# Mutating a minibinder against chorismate pyruvate-lyase

The target is chorismate pyruvate-lyase from Planctomycetia.

Target sequence: MPGPTELTRESSAAAQGFFEELASLFFSDIYRLGCFTPVAASELPPAYGALLAHDDHMTVTLEAHYDSLVDVQAVEERRGDDWYSRASVLTLQRSGTPVQFGLMRIDLDGLPAKARADIERQSAPLGRILIRNGLLREVEVLAFWRIDPGPILLERLGAASPIFGRSARILVDGRPAVALLEIVSPKISALE

Starting binder sequence: MKTLSDFIYSITDEEFDNMTEEEAYDAFEEFLKENDFTPKEQKRMEKLAKKYLKIRFKLKEERQ

Modelled complex:
Amino acid sequence: MPGPTELTRESSAAAQGFFEELASLFFSDIYRLGCFTPVAASELPPAYGALLAHDDHMTVTLEAHYDSLVDVQAVEERRGDDWYSRASVLTLQRSGTPVQFGLMRIDLDGLPAKARADIERQSAPLGRILIRNGLLREVEVLAFWRIDPGPILLERLGAASPIFGRSARILVDGRPAVALLEIVSPKISALE
Amino acid sequence: MKTLSDFIYSITDEEFDNMTEEEAYDAFEEFLKENDFTPKEQKRMEKLAKKYLKIRFKLKEERQ
């Protein structure tokens, strides 16, 4: 698997189906999110590259960049017998400014009971729950997207075109368990 | 493989409350020494950790 900084436009394009499958859980018309164009890591503006082109969880990176802790605000949640999913916005505690819109689906099958309960209760950000439960995990970045925002992203993140995001998955004990779409805010100073 | 999130989230809020800023940076330096990061990865982690810890200790001072 190539590292995040080595992703090509072709690599990102190969994840189109992964992105569409995740987005379709929440939106019957996925184009209401926007127009997503696959891009290479080298095509990310530097500030977006710093936020997206790494193989770690997003929360600490965003908090360091924006000089503020974040809160998670669930926009929509869905649950089944062995899965949990949500659409959410991360907002800065300092100002309430939205900085990330995210989609997540997790397969709960095979997770320890405590980890499953913590996820379903939304007791902490997903990365913190996984780490504190001692789970072996790996974040794999699959794609970068240049995004012309549609009405959902305009409402949740504010207007700026283009904005950027990533598709990623998390392996838990070597099994792909989490699907992610993580779209970051246009309020990055380098955008001006 | 260990990441910056592993370091940060291994420390509970109670543990942060009982640490000095110097102790937190020392713990981070030990984390770097115990993991075989590339120089580029280490430089990124150092920049982010410095900013993150500054946030947490500023908030701690404001509560006390």

All structures and binding effects here are computed predictions, and none has been measured.

## L59→K

L59→K is predicted to bind far worse. Binder L59, on helix 4, rests against L69 in a target loop, and the lysine variant has no reliable modelled pose. Putting a charge against a leucine probably spoils a useful hydrophobic contact.

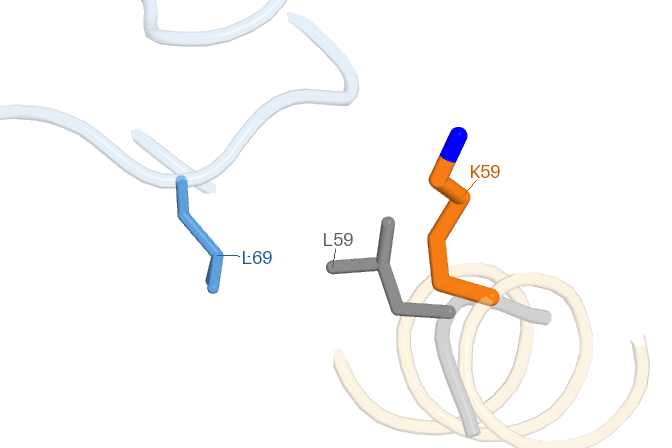
L59→K overlaid on the parent's pose near target L69, with the old side chain in gray, the new one in orange and target residues in blue. These views use one predicted model apiece and draw its polar contacts as dashes; a bond that most other predictions lack is treated as absent in the text.

## D6→E + L48→V + Y52→H

This variant ranks far worse, with no convincing placement on the target. In the parent sequence, D6 on helix 1 forms a salt bridge with target R137. On helix 4, L48 touches target A64 and Y52 lies against target E63 and L69. Glutamate keeps the charge but lengthens the reach, while valine and histidine offer less nonpolar surface. Their effects can't be separated here.

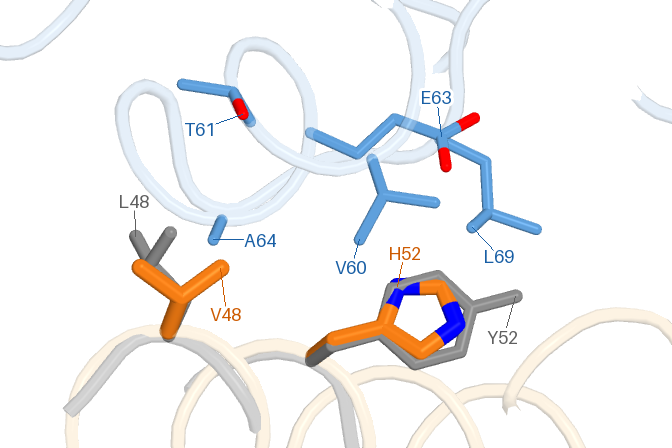
Y52→H and L48→V overlaid on the parent's pose, with target V60, T61, E63, A64 and L69.

## S5→N + I8→L + I11→M

Together these mutations are predicted to diminish binding sharply. Binder S5 hydrogen-bonds to target D56 through both side chain and backbone, and sits against target H57. Binder I8 touches target V60, and the backbone of loop residue I11 hydrogen-bonds to target R132. The variant can't be positioned confidently, so which contacts give way is unclear.

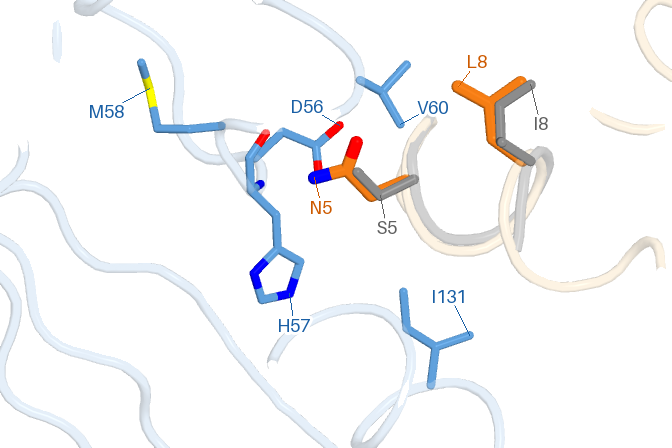
S5→N and I8→L overlaid on the parent's pose, with target D56, H57, M58, V60 and I131.

## S5→N

On its own, S5→N also ranks far worse and yields no dependable pose. It could therefore account for the previous result without either of the other mutations. Asparagine can still hydrogen-bond, so the likely problem is geometry: its larger amide may not fit where the serine hydroxyl meets target D56, next to H57.

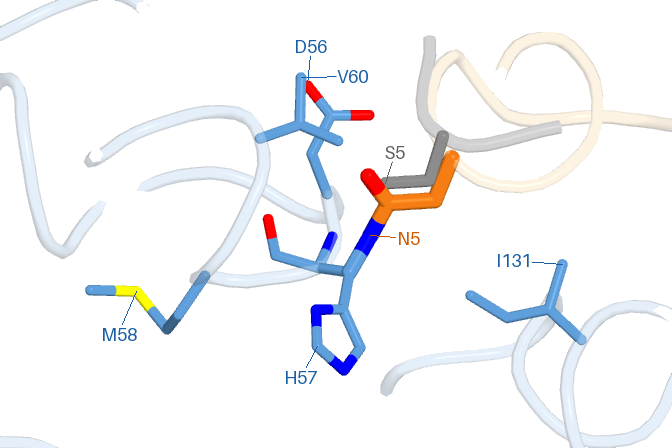
S5→N with target D56, H57, M58, V60 and I131.

## L4→K + T12→N + Y52→F

The variant is predicted to bind much worse, and its docking is uncertain. Binder L4 normally leans on target V60 while its backbone hydrogen-bonds to target D56. Lysine could keep that bond, but brings charge to a hydrophobic contact. Binder T12 only grazes target R132, and Y52→F removes a hydroxyl while keeping the ring. L4→K is a plausible culprit, though it isn't isolated.

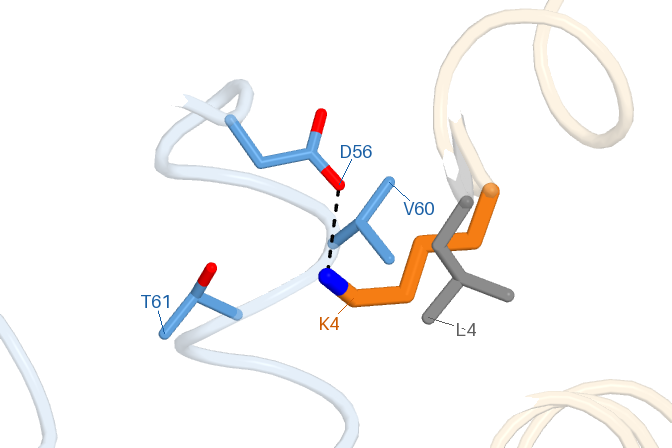
L4→K with target D56, V60 and T61.

## D6→Y + Y9→V + L48→I

This combination ranks far below the parent sequence, without a trustworthy pose. Binder Y9, on helix 1, spreads across target V60, G127, R128 and I131, and its backbone hydrogen-bonds to target R132. Valine is probably too small to cover that surface. Tyrosine at binder position 6 also can't form the salt bridge to target R137, and isoleucine reshapes the side chain facing target A64.

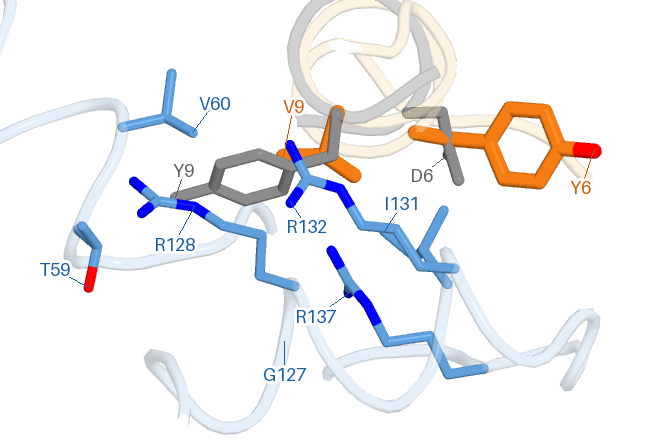
Y9→V and D6→Y with target T59, V60, G127, R128, I131, R132 and R137.

## T3→R + Y52→H + R56→M

Predicted binding is much worse with these mutations. In the parent sequence, T3 sits in the loop before helix 1, touching and hydrogen-bonding to target D56, while Y52 and R56 both contact target L69. Arginine might seem a good partner for aspartate, but it is far longer than threonine. With no reliable pose, that explanation can't be distinguished from poorer packing along helix 4.

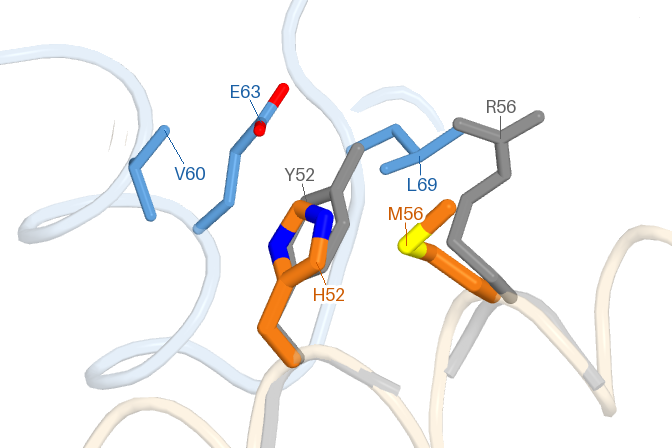
Y52→H and R56→M overlaid on the parent's pose, with target V60, E63 and L69.

## T3→D + S5→K + R44→N

This variant ranks far worse and finds no well-defined binding mode. It removes the T3 and S5 hydroxyls that face target D56, and places a like charge near that aspartate. On helix 4, binder R44 lies against target H54 and hydrogen-bonds to target T61, a reach asparagine probably can't match. Any of these could contribute.

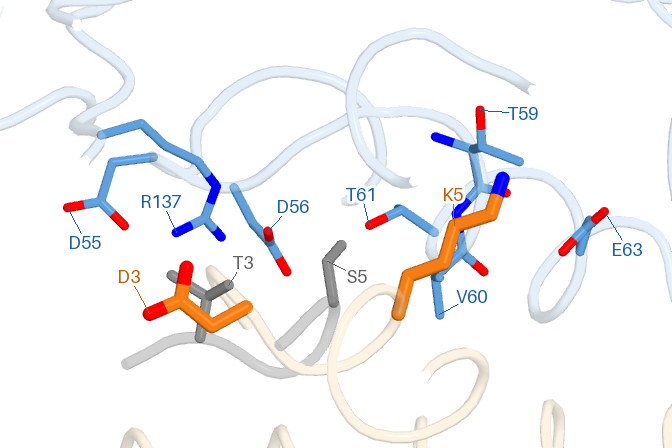
S5→K and T3→D overlaid on the parent's pose, with target D55, D56, T59, V60, T61, E63 and R137.

## T12→Q

T12→Q is predicted to bind worse. Both threonine and glutamine merely brush target R132 from this binder loop, so the contacts don't explain the drop. The starting design remains the parent sequence.

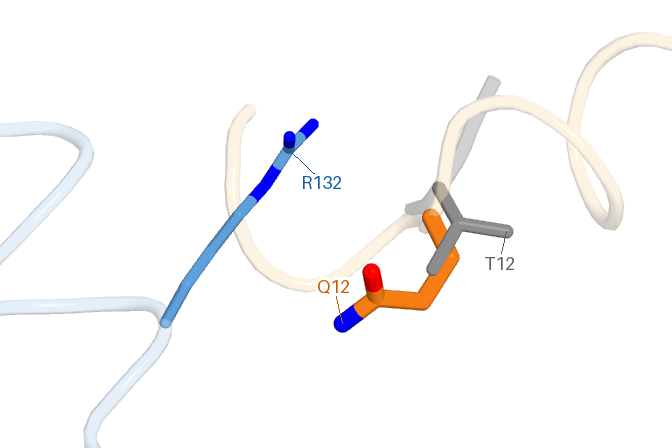
T12→Q beside target R132.

## I55→L

I55→L is predicted to boost binding greatly. On binder helix 4, isoleucine contacts target D67 and L69, whereas leucine settles against target E63, D67 and S68. Nearby, binder Y52 picks up target V60, and binder K58 gains a salt bridge to target D67.

The two side chains are equally large, but leucine branches farther from the backbone and generally suits helices better. That shape probably lets helix 4 seat more snugly where the target's helix runs into a loop. This variant becomes the parent sequence.

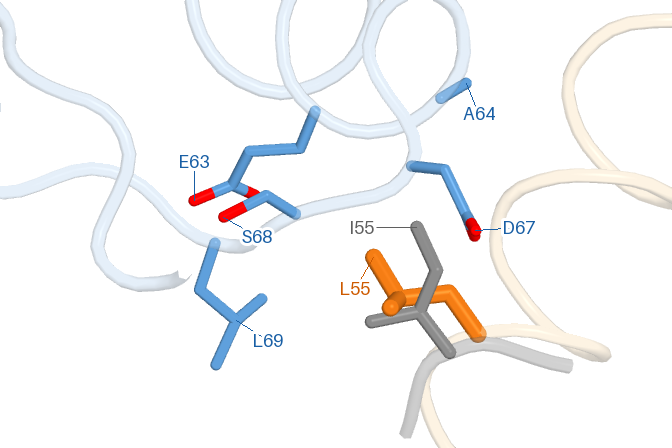
I55→L with target E63, A64, D67, S68 and L69.

## S5→M + L55→M + R56→K

Against the new parent sequence, this variant ranks far lower, and no clear pose emerges. Methionine at binder position 5 has no hydroxyl for target D56, and at 55 it replaces the leucine fitted against target E63, D67 and S68. Binder R56 now hardly reaches target L69. The result is consistent with position 5 needing a small residue, but doesn't prove it.

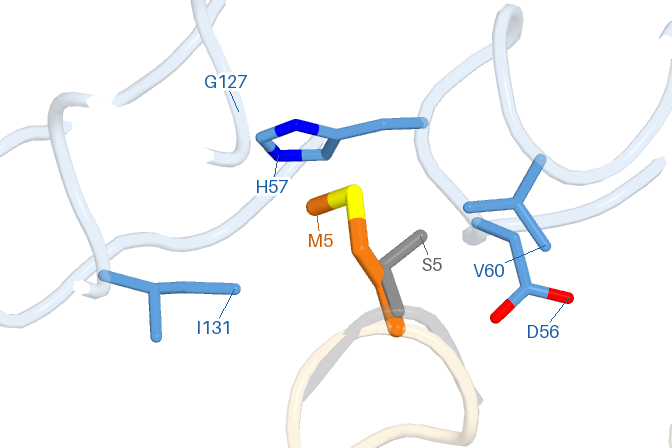
S5→M with target D56, H57, V60, G127 and I131.

## L4→N + S5→H + L48→H

These mutations are predicted to bind far worse, again leaving the binder's position unresolved. Binder L4 and L48, which cover target V60 and A64 respectively, both turn polar. Histidine also puts a ring where S5 meets target D56 and H57. Lost hydrophobic packing and crowding are both reasonable explanations.

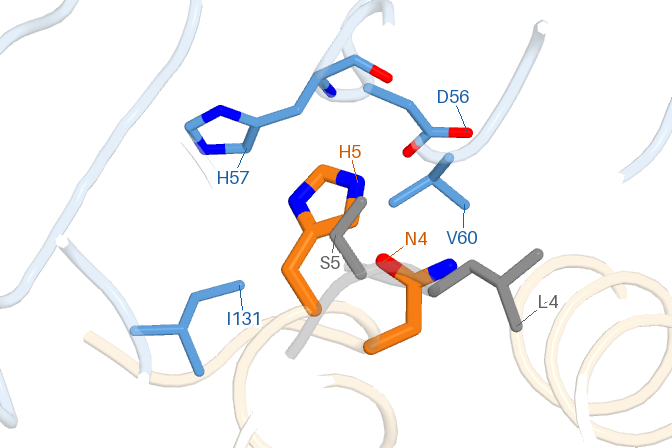
S5→H and L4→N with target D56, H57, V60 and I131.

## E41→K + K51→A + K58→R

This helix 4 combination ranks better. Binder E41 has no lasting target contact, while K41 forms a salt bridge with target D55. Binder A51 still touches target A64, so a long lysine seems unnecessary there, and binder R58 keeps the salt bridge to target D67. The backbone hydrogen bond from binder I11 to target R132 is lost.

Positive charge suits these acidic target loops, but no single mutation can take the credit. All three carry forward into the parent sequence.

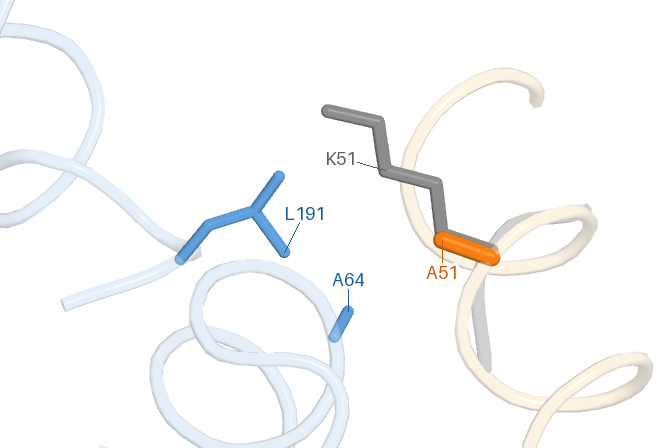
K51→A with target A64 and L191.

## L48→V

L48→V ranks about the same. Binder L48 rests on target A64, while the shorter valine only skims target V60, T61 and A64. Close packing here appears dispensable, at least in this parent sequence, which keeps its leucine.

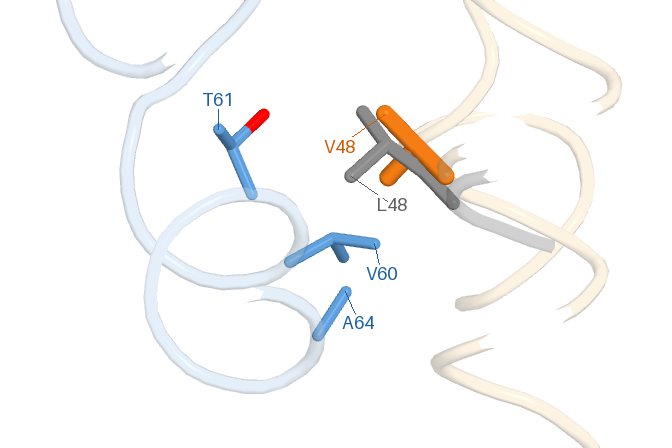
L48→V with target V60, T61 and A64.

## S5→D + Y9→L + L48→V

This variant is predicted to diminish binding severely. Binder D5 stays against target H57, hydrogen-bonds to its backbone and forms a salt bridge with target R137, but loses serine's bonds to target D56. Binder L9 keeps target V60, G127 and I131, yet gives up R128 and the backbone bond to R132. Binder V48 makes only glancing contact with target V60 and A64.

Elsewhere, binder R44 gains a salt bridge to target D56, but binder T3 lets go of D56 and binder L4 leaves target V60. The new salt bridges apparently can't make up for helix 1 loosening. Since L48→V alone changes little, S5→D, Y9→L or both are the likelier cause.

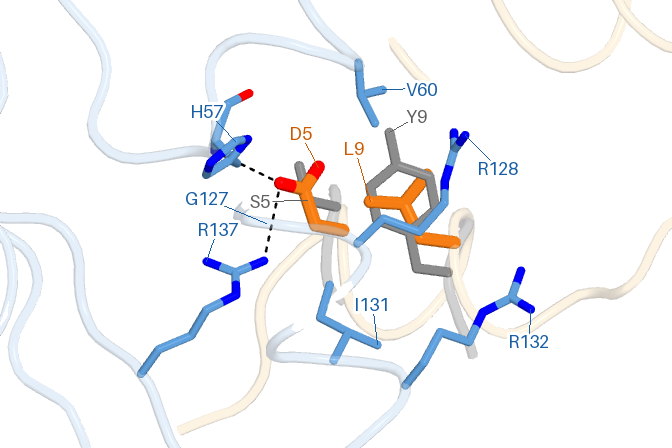
Y9→L and S5→D with target H57, V60, G127, R128, I131, R132 and R137.

## D36→P + K41→E + Q42→K

The ranking is essentially unchanged with these mutations. Binder positions 36, in a loop, and 42, on helix 4, make no persistent target contact before or after. Restoring E41 removes the salt bridge to target D55, which suggests that it contributes little, although the other mutations could mask a loss. The parent sequence stays as it is.

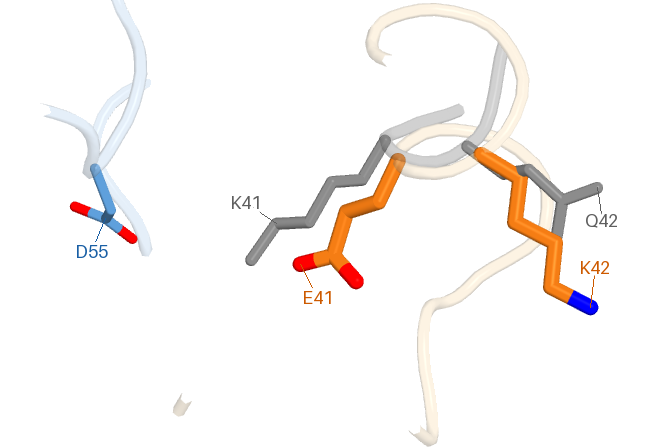
K41→E and Q42→K with target D55.

## What this target wants from a binder

The best design carries E41→K + K51→A + I55→L + K58→R. It ranks far higher than the start, and its interface is predicted with confidence.

Final binder sequence: MKTLSDFIYSITDEEFDNMTEEEAYDAFEEFLKENDFTPKKQKRMEKLAKAYLKLRFRLKEERQ

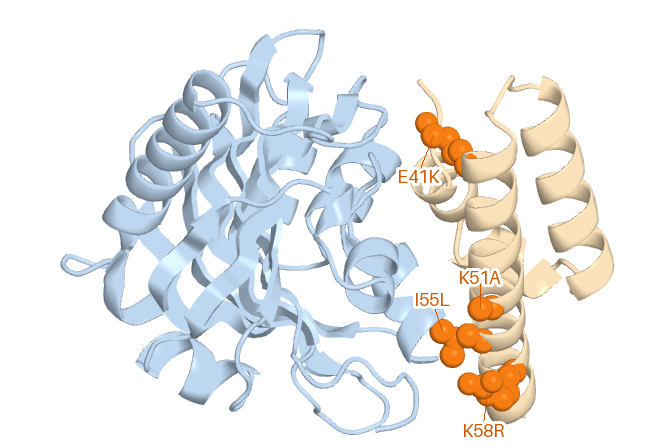
The final complex, with the target in pale blue, the binder in pale orange and side chains that differ from the start as orange spheres.

Around binder helix 1, the predictions favor small hydroxyl residues at 3 and 5 facing target D56, aspartate at 6 for target R137, and hydrophobic L4 and I8 on target V60. The large ring of Y9 covers the patch from target V60 to I131. The evidence is firmest for S5: every variant replacing it ranks far worse, including asparagine alone. The other preferences rest on contacts and combined mutations.

On binder helix 4, the predictions favor leucine over isoleucine at 55, the clearest single gain, and leucine over lysine at 59, facing target L69. The best design also has R44 reaching target A50, H54 and T61, Y52 against target V60 and E63, and a positive residue at 58 for target D67. Binder position 48 tolerates valine, 51 can be alanine, and lysine at 41 looks optional.

The predictions argue against enlarging binder S5, lengthening T12 to glutamine, putting charged or polar groups on the hydrophobic contacts with target V60 and L69, and trading helix 1's close fit for extra salt bridges.